User: The target is a ketosteroid isomerase-like protein from Pontibacter, and the sequence shown may be only one domain of it. The binder is a 119-residue nanobody. Numbers simply count along each chain, so they are not a standard antibody scheme.
Target sequence: MKLTLLLALLLCALQAANTRDEALEDLANAEHRFAATSVKKGFHQAFVEHLAGDGLVFAPSPTNGKKLHAEAPESKALLTWYPAYADISSSLDWGYTTGPYAFKAAPEDTATAGAGFYLSVWKKQPDGQWKVAIDMGNSFAPNLLKEEVYRPAPAPENKPAKGTTEGLLTQDVKPVQPYFEETLIYRHGAYPVKYKDVIIEPAANVRYSNLGHDLSPAADMAYTYGRYSQPTAKGTETGYYLKVWRVLGGEWRLVAHNLVPERK
Starting nanobody: QVKLQESGGGLVQPGGSLRLSCASSVPDITFNFMGWYRQAPGKQRELVAGIWEDGGTYYADSVKGRFTISRDDAKNTVFLQMNSLTTEDTAVYYCNAFVEQASLFENYWGQGTQVTVSS

Structure prediction before any mutation:
Amino acid sequence: MKLTLLLALLLCALQAANTRDEALEDLANAEHRFAATSVKKGFHQAFVEHLAGDGLVFAPSPTNGKKLHAEAPESKALLTWYPAYADISSSLDWGYTTGPYAFKAAPEDTATAGAGFYLSVWKKQPDGQWKVAIDMGNSFAPNLLKEEVYRPAPAPENKPAKGTTEGLLTQDVKPVQPYFEETLIYRHGAYPVKYKDVIIEPAANVRYSNLGHDLSPAADMAYTYGRYSQPTAKGTETGYYLKVWRVLGGEWRLVAHNLVPERK
Amino acid sequence: QVKLQESGGGLVQPGGSLRLSCASSVPDITFNFMGWYRQAPGKQRELVAGIWEDGGTYYADSVKGRFTISRDDAKNTVFLQMNSLTTEDTAVYYCNAFVEQASLFENYWGQGTQVTVSS
């Protein structure tokens, strides 16, 4: 009896890990299908098909992405990308992906006209399909592109605690952000870096004005977005942000911090 | 809507020079990339030279050392200085500009200017 119960507990633990790994793989495959649609049908159609109905993109302010792309003029430009990292909420119905992208003005071009790193939050829809809820790219010079090997997020050792909306929104606008060593920092003109590798504090004197947020059903993953301003030697820089959050050690922590300045 | 206008094309003898320019109709946009493409009769359009927002440049091997791309951000204009021209440089030259703002990717083309290198 004790040996049979131990074996049953081991089998349940293996099934739970396998179920999470399968759901995370399904999310990564949804990203690959989104990217494949861009190659086959053009990137406007890819965004139309793979954004949620209320999905947001930044142009430069948050706007309905399906509408934006459906109304866009036809383009022969080629936008390609792939995921470097993906993570999933404990309810297996929310996740985020991030990776390099490249833009060519025409598909046959040998040179890349634009490049950067994207950050996308995905929600599983009532019909079971993964759709993008919010997307923000951050550009840099194409010569900074490097190959990324895809890494799925490891399963958490313990069931994550639930975060609160009040706690999230309080943290979102604080001058000192709750970074940890694996927080991914996106800056315009630079390849993303983990916080542990940062030499200069990335968000010093940044002010955030929240425009929106959402929490996963398990309340262990969230995103916040809005406007920012930051003093610089050349004046105040303004733009938009997208942050992705996880509950780690009972607290909201930033897993991604993406700031994109408005172009002049 | 952004419109690109090329100028400076024409007829030139082999070994001669031309300077192309491309101006944007909207002066307040900073493009991430501006480039010159060309299309010779019966050939595919190719990127000849490009310049990024950070000042980085690209040149096709066939024009490297002879062509120089530059931009004037105050006038939102890109230039192509073409030296030591040969008949192989005969083509329609197109201006291209690209702007990216977070999730927005906008790619603009001019109508082209003819360059003819002939003795």
What does the binding site look like?

Reply: It is built mostly from strands and the loops beside them. Much of it is greasy or aromatic: Phe43, Val57, Phe58, Leu79, Tyr101, Phe103 and Ala113 of the target. It also has charge, with Asp109 and Asp135 negative, Arg263 and Lys264 positive. In the starting model, the nanobody's CDR3 does most of the work. Its Phe105 sits among Phe43, Leu79, Tyr101 and Phe103, while CDR1, CDR2 and a few framework residues add contacts. Nothing here was measured in a lab: the structures are computed, and each effect is called from how well a structure prediction model rates the interface.

User: The first candidate changes two CDR1 residues, Thr30→Ile and Phe33→Met. What happens?

Reply: Thr30 pairs backbone to backbone with the target's Lys264, and Phe33 rests against Ala113. Predicted binding is unchanged, so the template stays as it was. Ile30 now makes a backbone hydrogen bond to Arg263, and Met33 only grazes Ala113. Perhaps little is lost because Thr30 was using its backbone rather than its side chain.

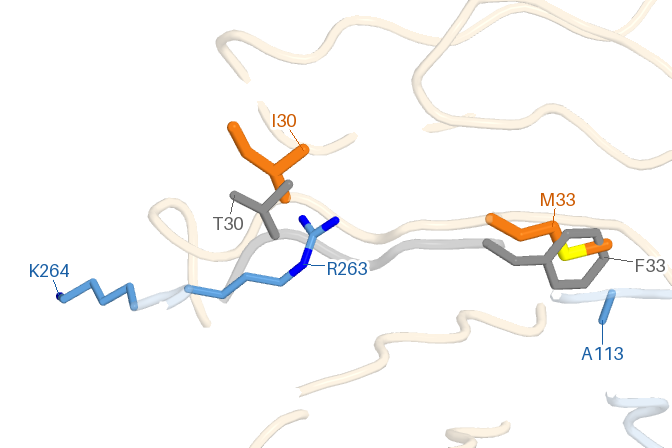
Thr30→Ile and Phe33→Met near target residues Ala113, Arg263 and Lys264, with old side chains in gray, new ones in orange and the target in blue. The close-ups each come from a single predicted structure, whose polar contacts are dashed; the text follows the consensus of the predictions, so the two can differ.

User: Next, two CDR3 substitutions together: Glu100→Asp and Ser103→Asp.

Reply: Glu100 hydrogen-bonds to Tyr101 of the target. Ser103 lies against Val57 and Phe58, with hydrogen bonds to Phe58 and Asp135. The modelled interface improves, and both substitutions join the template. Asp100 keeps Tyr101 and adds a backbone hydrogen bond to Ser139; the side chain of Asp103 reaches the backbone of Gly137. Asp103 also sits near Asp135, a like charge that would be expected to cost something. The contacts don't show which substitution matters more.

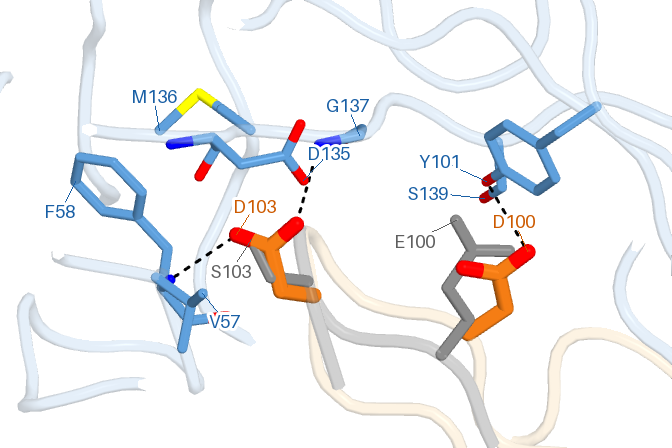
Glu100→Asp and Ser103→Asp beside target residues Val57, Phe58, Tyr101, Asp135, Met136, Gly137 and Ser139.

User: On that template, what about Tyr58→Phe in CDR2?

Reply: Tyr58 makes only slight contact with the target's Ala111. The substitution is predicted to be harmless, though not a gain, so Tyr58 stays. Phe58 grazes Ala111 in the same way. Only the hydroxyl is removed, and in this model it was making no recorded bond.

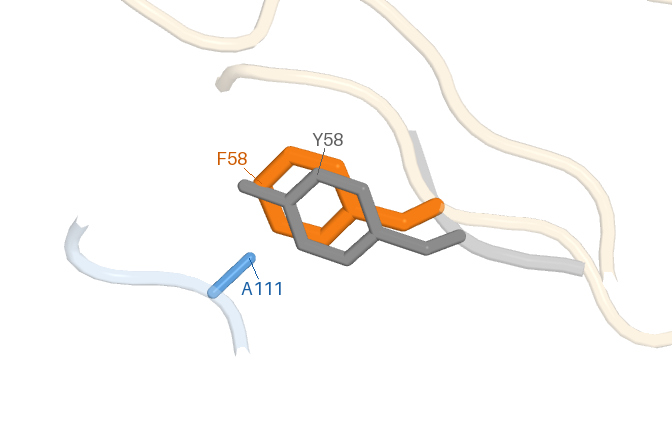
Tyr58→Phe next to target residue Ala111.

User: And Thr30→Ile by itself?

Reply: Here Thr30 again holds Lys264 through a backbone-to-backbone hydrogen bond. Predicted affinity is about the same, and the template does not change. Ile30 gives up that bond and rests on Arg263 instead. One contact may simply make up for the other.

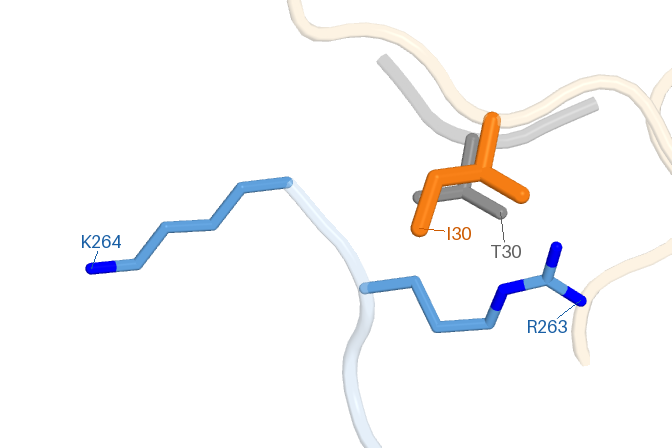
Thr30→Ile near target residues Arg263 and Lys264.

User: Back to CDR3. Asp103→Glu keeps the charge but lengthens the side chain.

Reply: Asp103 touches Val57, Phe58 and Asp135, and hydrogen-bonds to Phe58 and the backbone of Gly137. No real change is predicted, and Asp103 remains. Glu103 loses those hydrogen bonds and lies against Tyr101 and Gly137, still close to Asp135. Since the result holds without them, the bonds alone can't be what counts; keeping an acidic side chain may matter more.

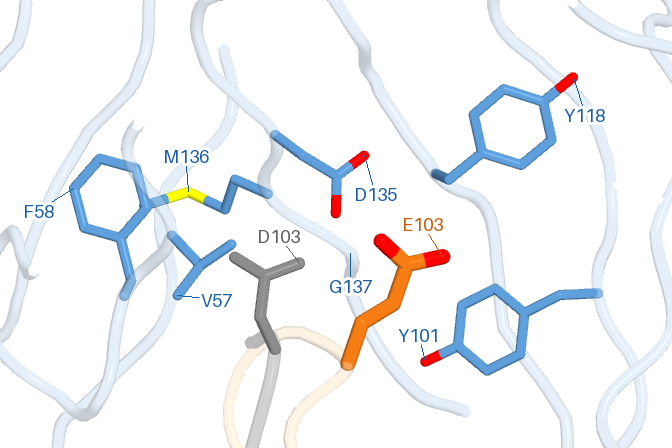
Asp103→Glu among target residues Val57, Phe58, Tyr101, Tyr118, Asp135, Met136 and Gly137.

User: The next candidate is Phe98→Tyr, also in CDR3.

Reply: Phe98 packs against the target's Phe103. With Tyr there, predicted binding is improved, and the substitution is carried forward. Tyr98 still covers Phe103 and now also meets Ala113 and Gly114. The likely reason is that the ring is kept while the slightly larger, more polar side chain finds more to touch.

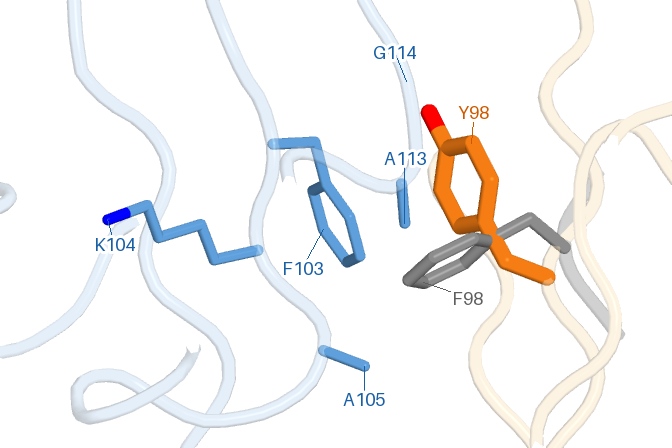
Phe98→Tyr near target residues Phe103, Lys104, Ala105, Ala113 and Gly114.

User: Does Thr30→Ile behave differently on this newer template?

Reply: Thr30 now makes its backbone hydrogen bond to Arg263 rather than Lys264. The predicted effect is again neutral, so Thr30 is kept. Ile30 scarcely touches Arg263. This spot seems to ask little of its side chain.

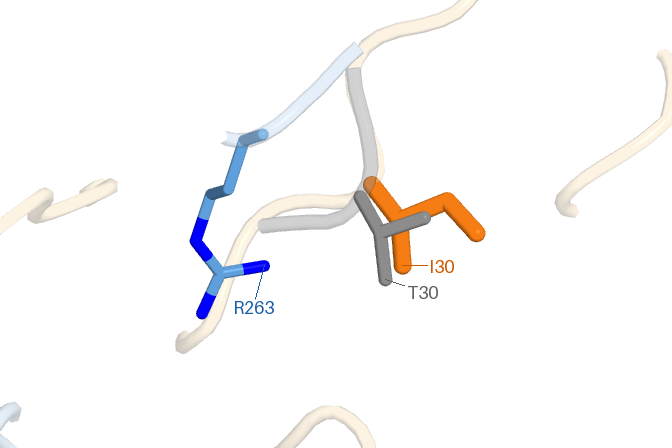
Thr30→Ile beside target residue Arg263, on the template carrying Tyr98.

User: What if the acid in CDR3 becomes greasy, Asp103→Ile?

Reply: Asp103 sits against Val57, Asp135 and Met136, with hydrogen bonds to Phe58 and the backbone of Gly137. The substitution is predicted to be very harmful, and it is dropped. Ile103 packs on Phe47 and Val57 but makes none of those hydrogen bonds. Glu was tolerated here without them, so the loss of polarity itself is the likelier problem.

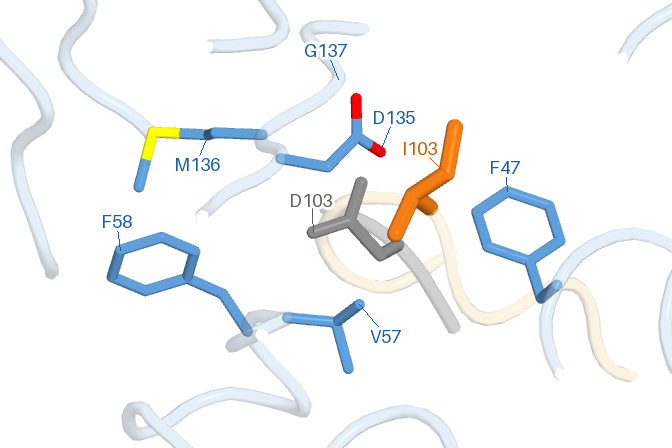
Asp103→Ile among target residues Phe47, Val57, Phe58, Asp135, Met136 and Gly137.

User: Then Val99→Tyr, next to Tyr98.

Reply: Val99 packs on the target's Arg263. Predicted affinity is higher with Tyr, which enters the template. The side chain of Tyr99 hydrogen-bonds to the backbone of Arg263, and in the same model Asp100 forms a salt bridge with that arginine. Valine is small and cannot hydrogen-bond through its side chain, so Tyr probably gains from both size and polarity.

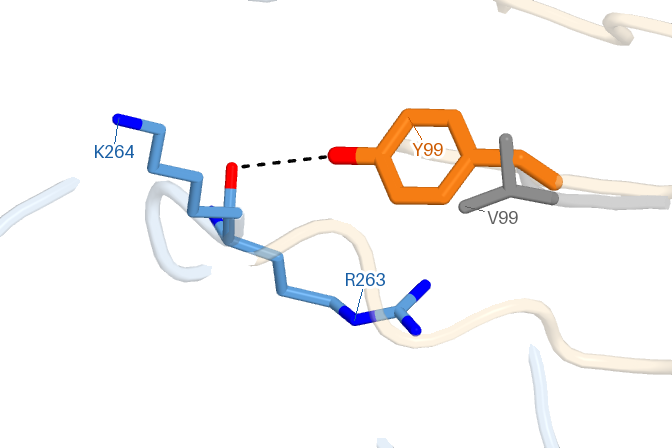
Val99→Tyr near target residues Arg263 and Lys264.

User: Arg263 is positive. What about Tyr99→Asp, paired with Ala102→Arg?

Reply: Tyr99 has its hydrogen bond to the backbone of Arg263, and Ala102 packs on Phe58 and Val260. The modelled interface deteriorates badly, so neither is kept. Asp99 does form a salt bridge with Arg263, but Arg102 finds no steady partner on the target. A large charged residue in place of a small one among greasy neighbors may be part of the trouble, though the pair cannot be separated here.

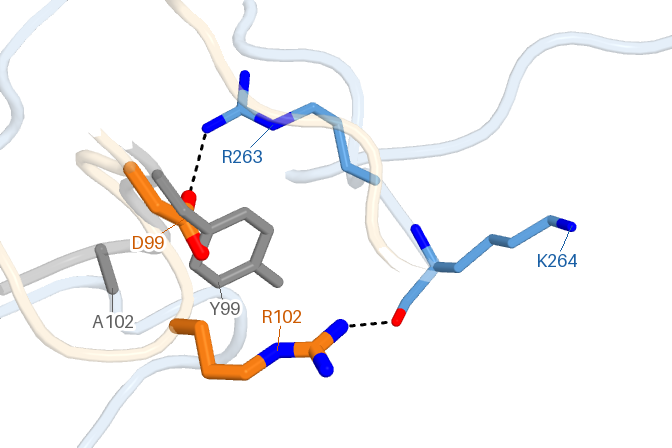
Tyr99→Asp and Ala102→Arg near target residues Arg263 and Lys264, with the old binder laid onto the new pose.

User: Further along CDR3, Asn107→Arg?

Reply: Asn107 touches Phe103 and Ala105, and its side chain hydrogen-bonds to the backbone of Ala105. Predicted binding is reduced, and Asn107 stays. Arg107 keeps that hydrogen bond but trades Phe103 for Ala77. The longer, charged side chain probably fits less well in a spot that a compact polar one already fills.

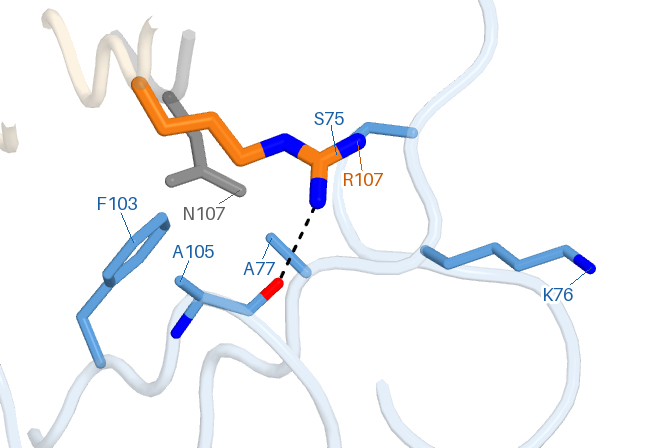
Asn107→Arg among target residues Ser75, Lys76, Ala77, Phe103 and Ala105.

User: Could a flexible greasy residue replace the ring at 98, as in Tyr98→Met?

Reply: Tyr98 rests on Phe103, Ala113 and Gly114. Predicted affinity is far lower with Met, and the template is left alone. Met98 still reaches Phe103 and Ala113 but not Gly114. That fits a preference for an aromatic ring against Phe103, since greasiness alone does not make up for losing it.

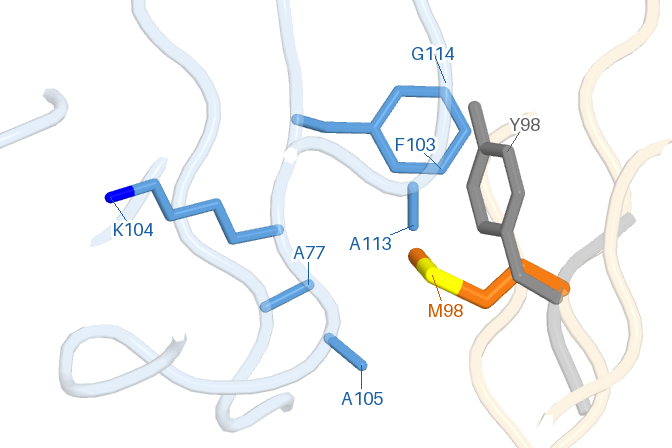
Tyr98→Met near target residues Ala77, Phe103, Lys104, Ala105, Ala113 and Gly114.

User: And Tyr99→Asn, which is polar but smaller?

Reply: The side chain of Tyr99 bonds to the backbone of Arg263. Swapping it is predicted to be strongly harmful, so Tyr99 remains. Asn99 hardly meets Arg263, and the backbone hydrogen bond from Asp100 to Arg263 goes too. Asn can hydrogen-bond, but it is probably too small to fill Tyr's place.

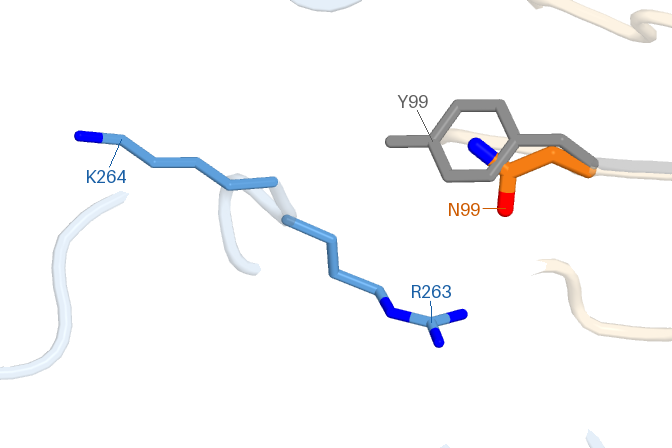
Tyr99→Asn beside target residues Arg263 and Lys264.

User: Now Tyr98→Arg together with Leu104→Phe.

Reply: Tyr98 has its contacts with Phe103, Ala113 and Gly114, while Leu104 packs on Ala59. The predicted effect is heavily negative, and both substitutions are discarded. Arg98 retains only Phe103; Phe104 keeps Ala59 and adds Leu68. Losing the ring at 98 is a plausible cause, as with Met, but the share due to Phe104 is unknown.

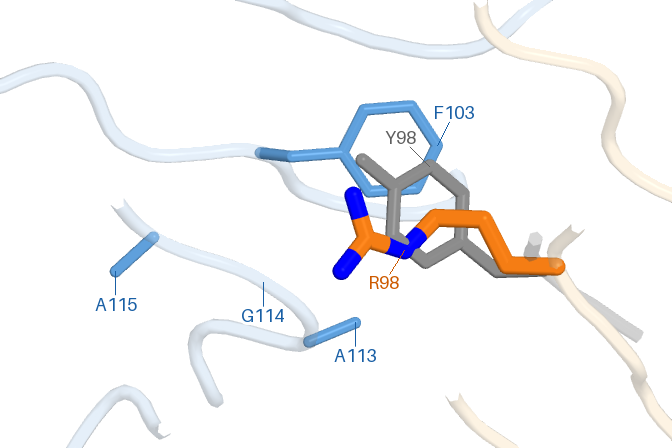
Tyr98→Arg near target residues Phe103, Ala113, Gly114 and Ala115.

User: Does Asp103→Ile fare any differently now that Tyr99 is in place?

Reply: Asp103 has the same neighbors as before: Val57, Asp135 and Met136, plus hydrogen bonds to Phe58 and Gly137. Once more the modelled interface is much worse, and Asp103 stays. Ile103 settles on Tyr101, Tyr118, Met136 and Gly137, and the salt bridge from Asp100 to Arg263 disappears. New greasy contacts again seem unable to replace a polar side chain.

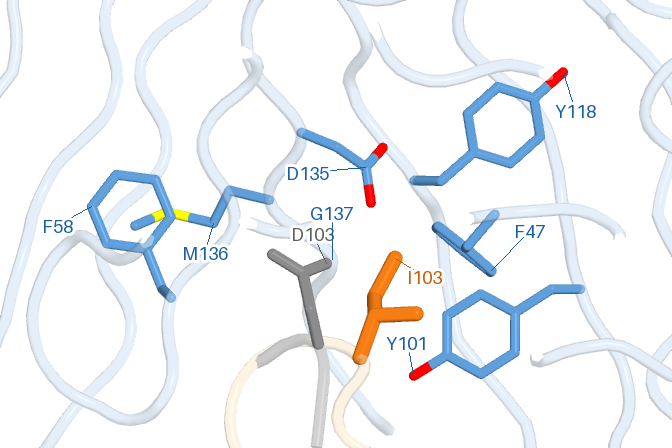
Asp103→Ile among target residues Phe47, Phe58, Tyr101, Tyr118, Asp135, Met136 and Gly137, on the template carrying Tyr99.

User: What about CDR1 again, with Thr30→Tyr and Phe33→Leu?

Reply: Thr30 makes backbone hydrogen bonds to Arg263 and Lys264, and Phe33 packs on Ala113. Predicted binding is sharply reduced, so the template is unchanged. Yet Tyr30 keeps both bonds and Leu33 still meets Ala113. The losses recorded are elsewhere, at Leu47 and Trp52, and the contacts don't really explain so large a drop.

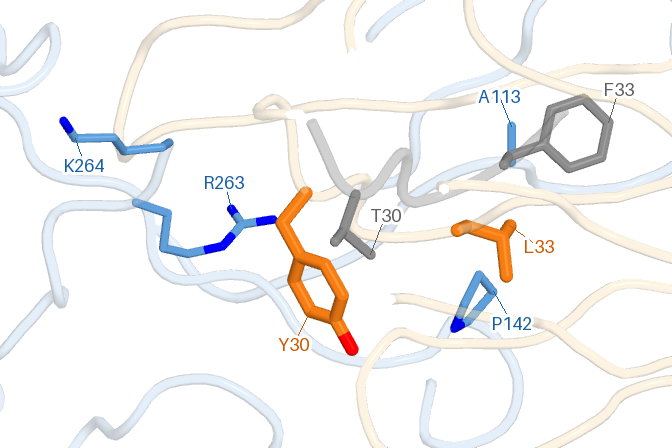
Thr30→Tyr and Phe33→Leu near target residues Ala113, Pro142, Arg263 and Lys264.

User: Which design comes out best overall?

Reply: The template that took in Val99→Tyr. It differs from the starting nanobody by Phe98→Tyr, Val99→Tyr, Glu100→Asp and Ser103→Asp. Its predicted affinity is far higher than the starting design's, and the model is confident of the interface. Whether it binds in reality is unknown.
Best nanobody: QVKLQESGGGLVQPGGSLRLSCASSVPDITFNFMGWYRQAPGKQRELVAGIWEDGGTYYADSVKGRFTISRDDAKNTVFLQMNSLTTEDTAVYYCNAYYDQADLFENYWGQGTQVTVSS

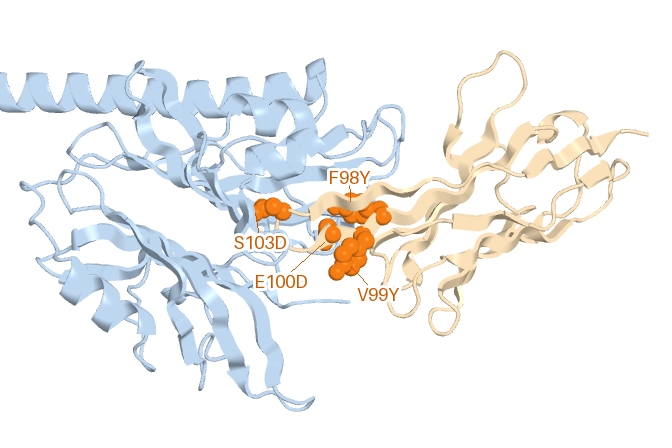
The whole complex, with the target in pale blue, the nanobody in pale orange and the side chains that differ from the start shown as orange spheres.

User: So what does this target want from a binder?

Reply: The predictions favor a CDR3 that mixes aromatic and polar side chains. At 98, they favor a ring against the target's Phe103, with Tyr ahead of Phe; Met does badly, as does Arg in a pair. At 99, they favor Tyr, large and polar, by Arg263. Asn fails there, and so does Asp when paired with Arg102, even with a salt bridge.

At 103, an acid suits the site despite nearby Asp135. Glu matched Asp on an earlier template, while Ile failed twice. Asp100 arrived together with Asp103, so its own share is unproven, although it contacts Ser139 and Arg263 in the best model. At 107, compact, polar Asn is preferred to Arg.

CDR1 is less clear. Ile at 30 was harmless on earlier templates, but Tyr30 with Leu33 was costly for reasons the contacts don't show. Tyr58→Phe was also neutral early on, though Tyr58 hydrogen-bonds to Thr110 in the best model, so that result may not carry over. Phe105, set among Phe43, Leu79, Tyr101 and Phe103, looks central but was never varied.

What to avoid, then, is a greasy side chain at 103, the loss of the rings at 98 and 99, and a long charged side chain at 107. A new contact, even a salt bridge, is no guarantee of a better predicted interface.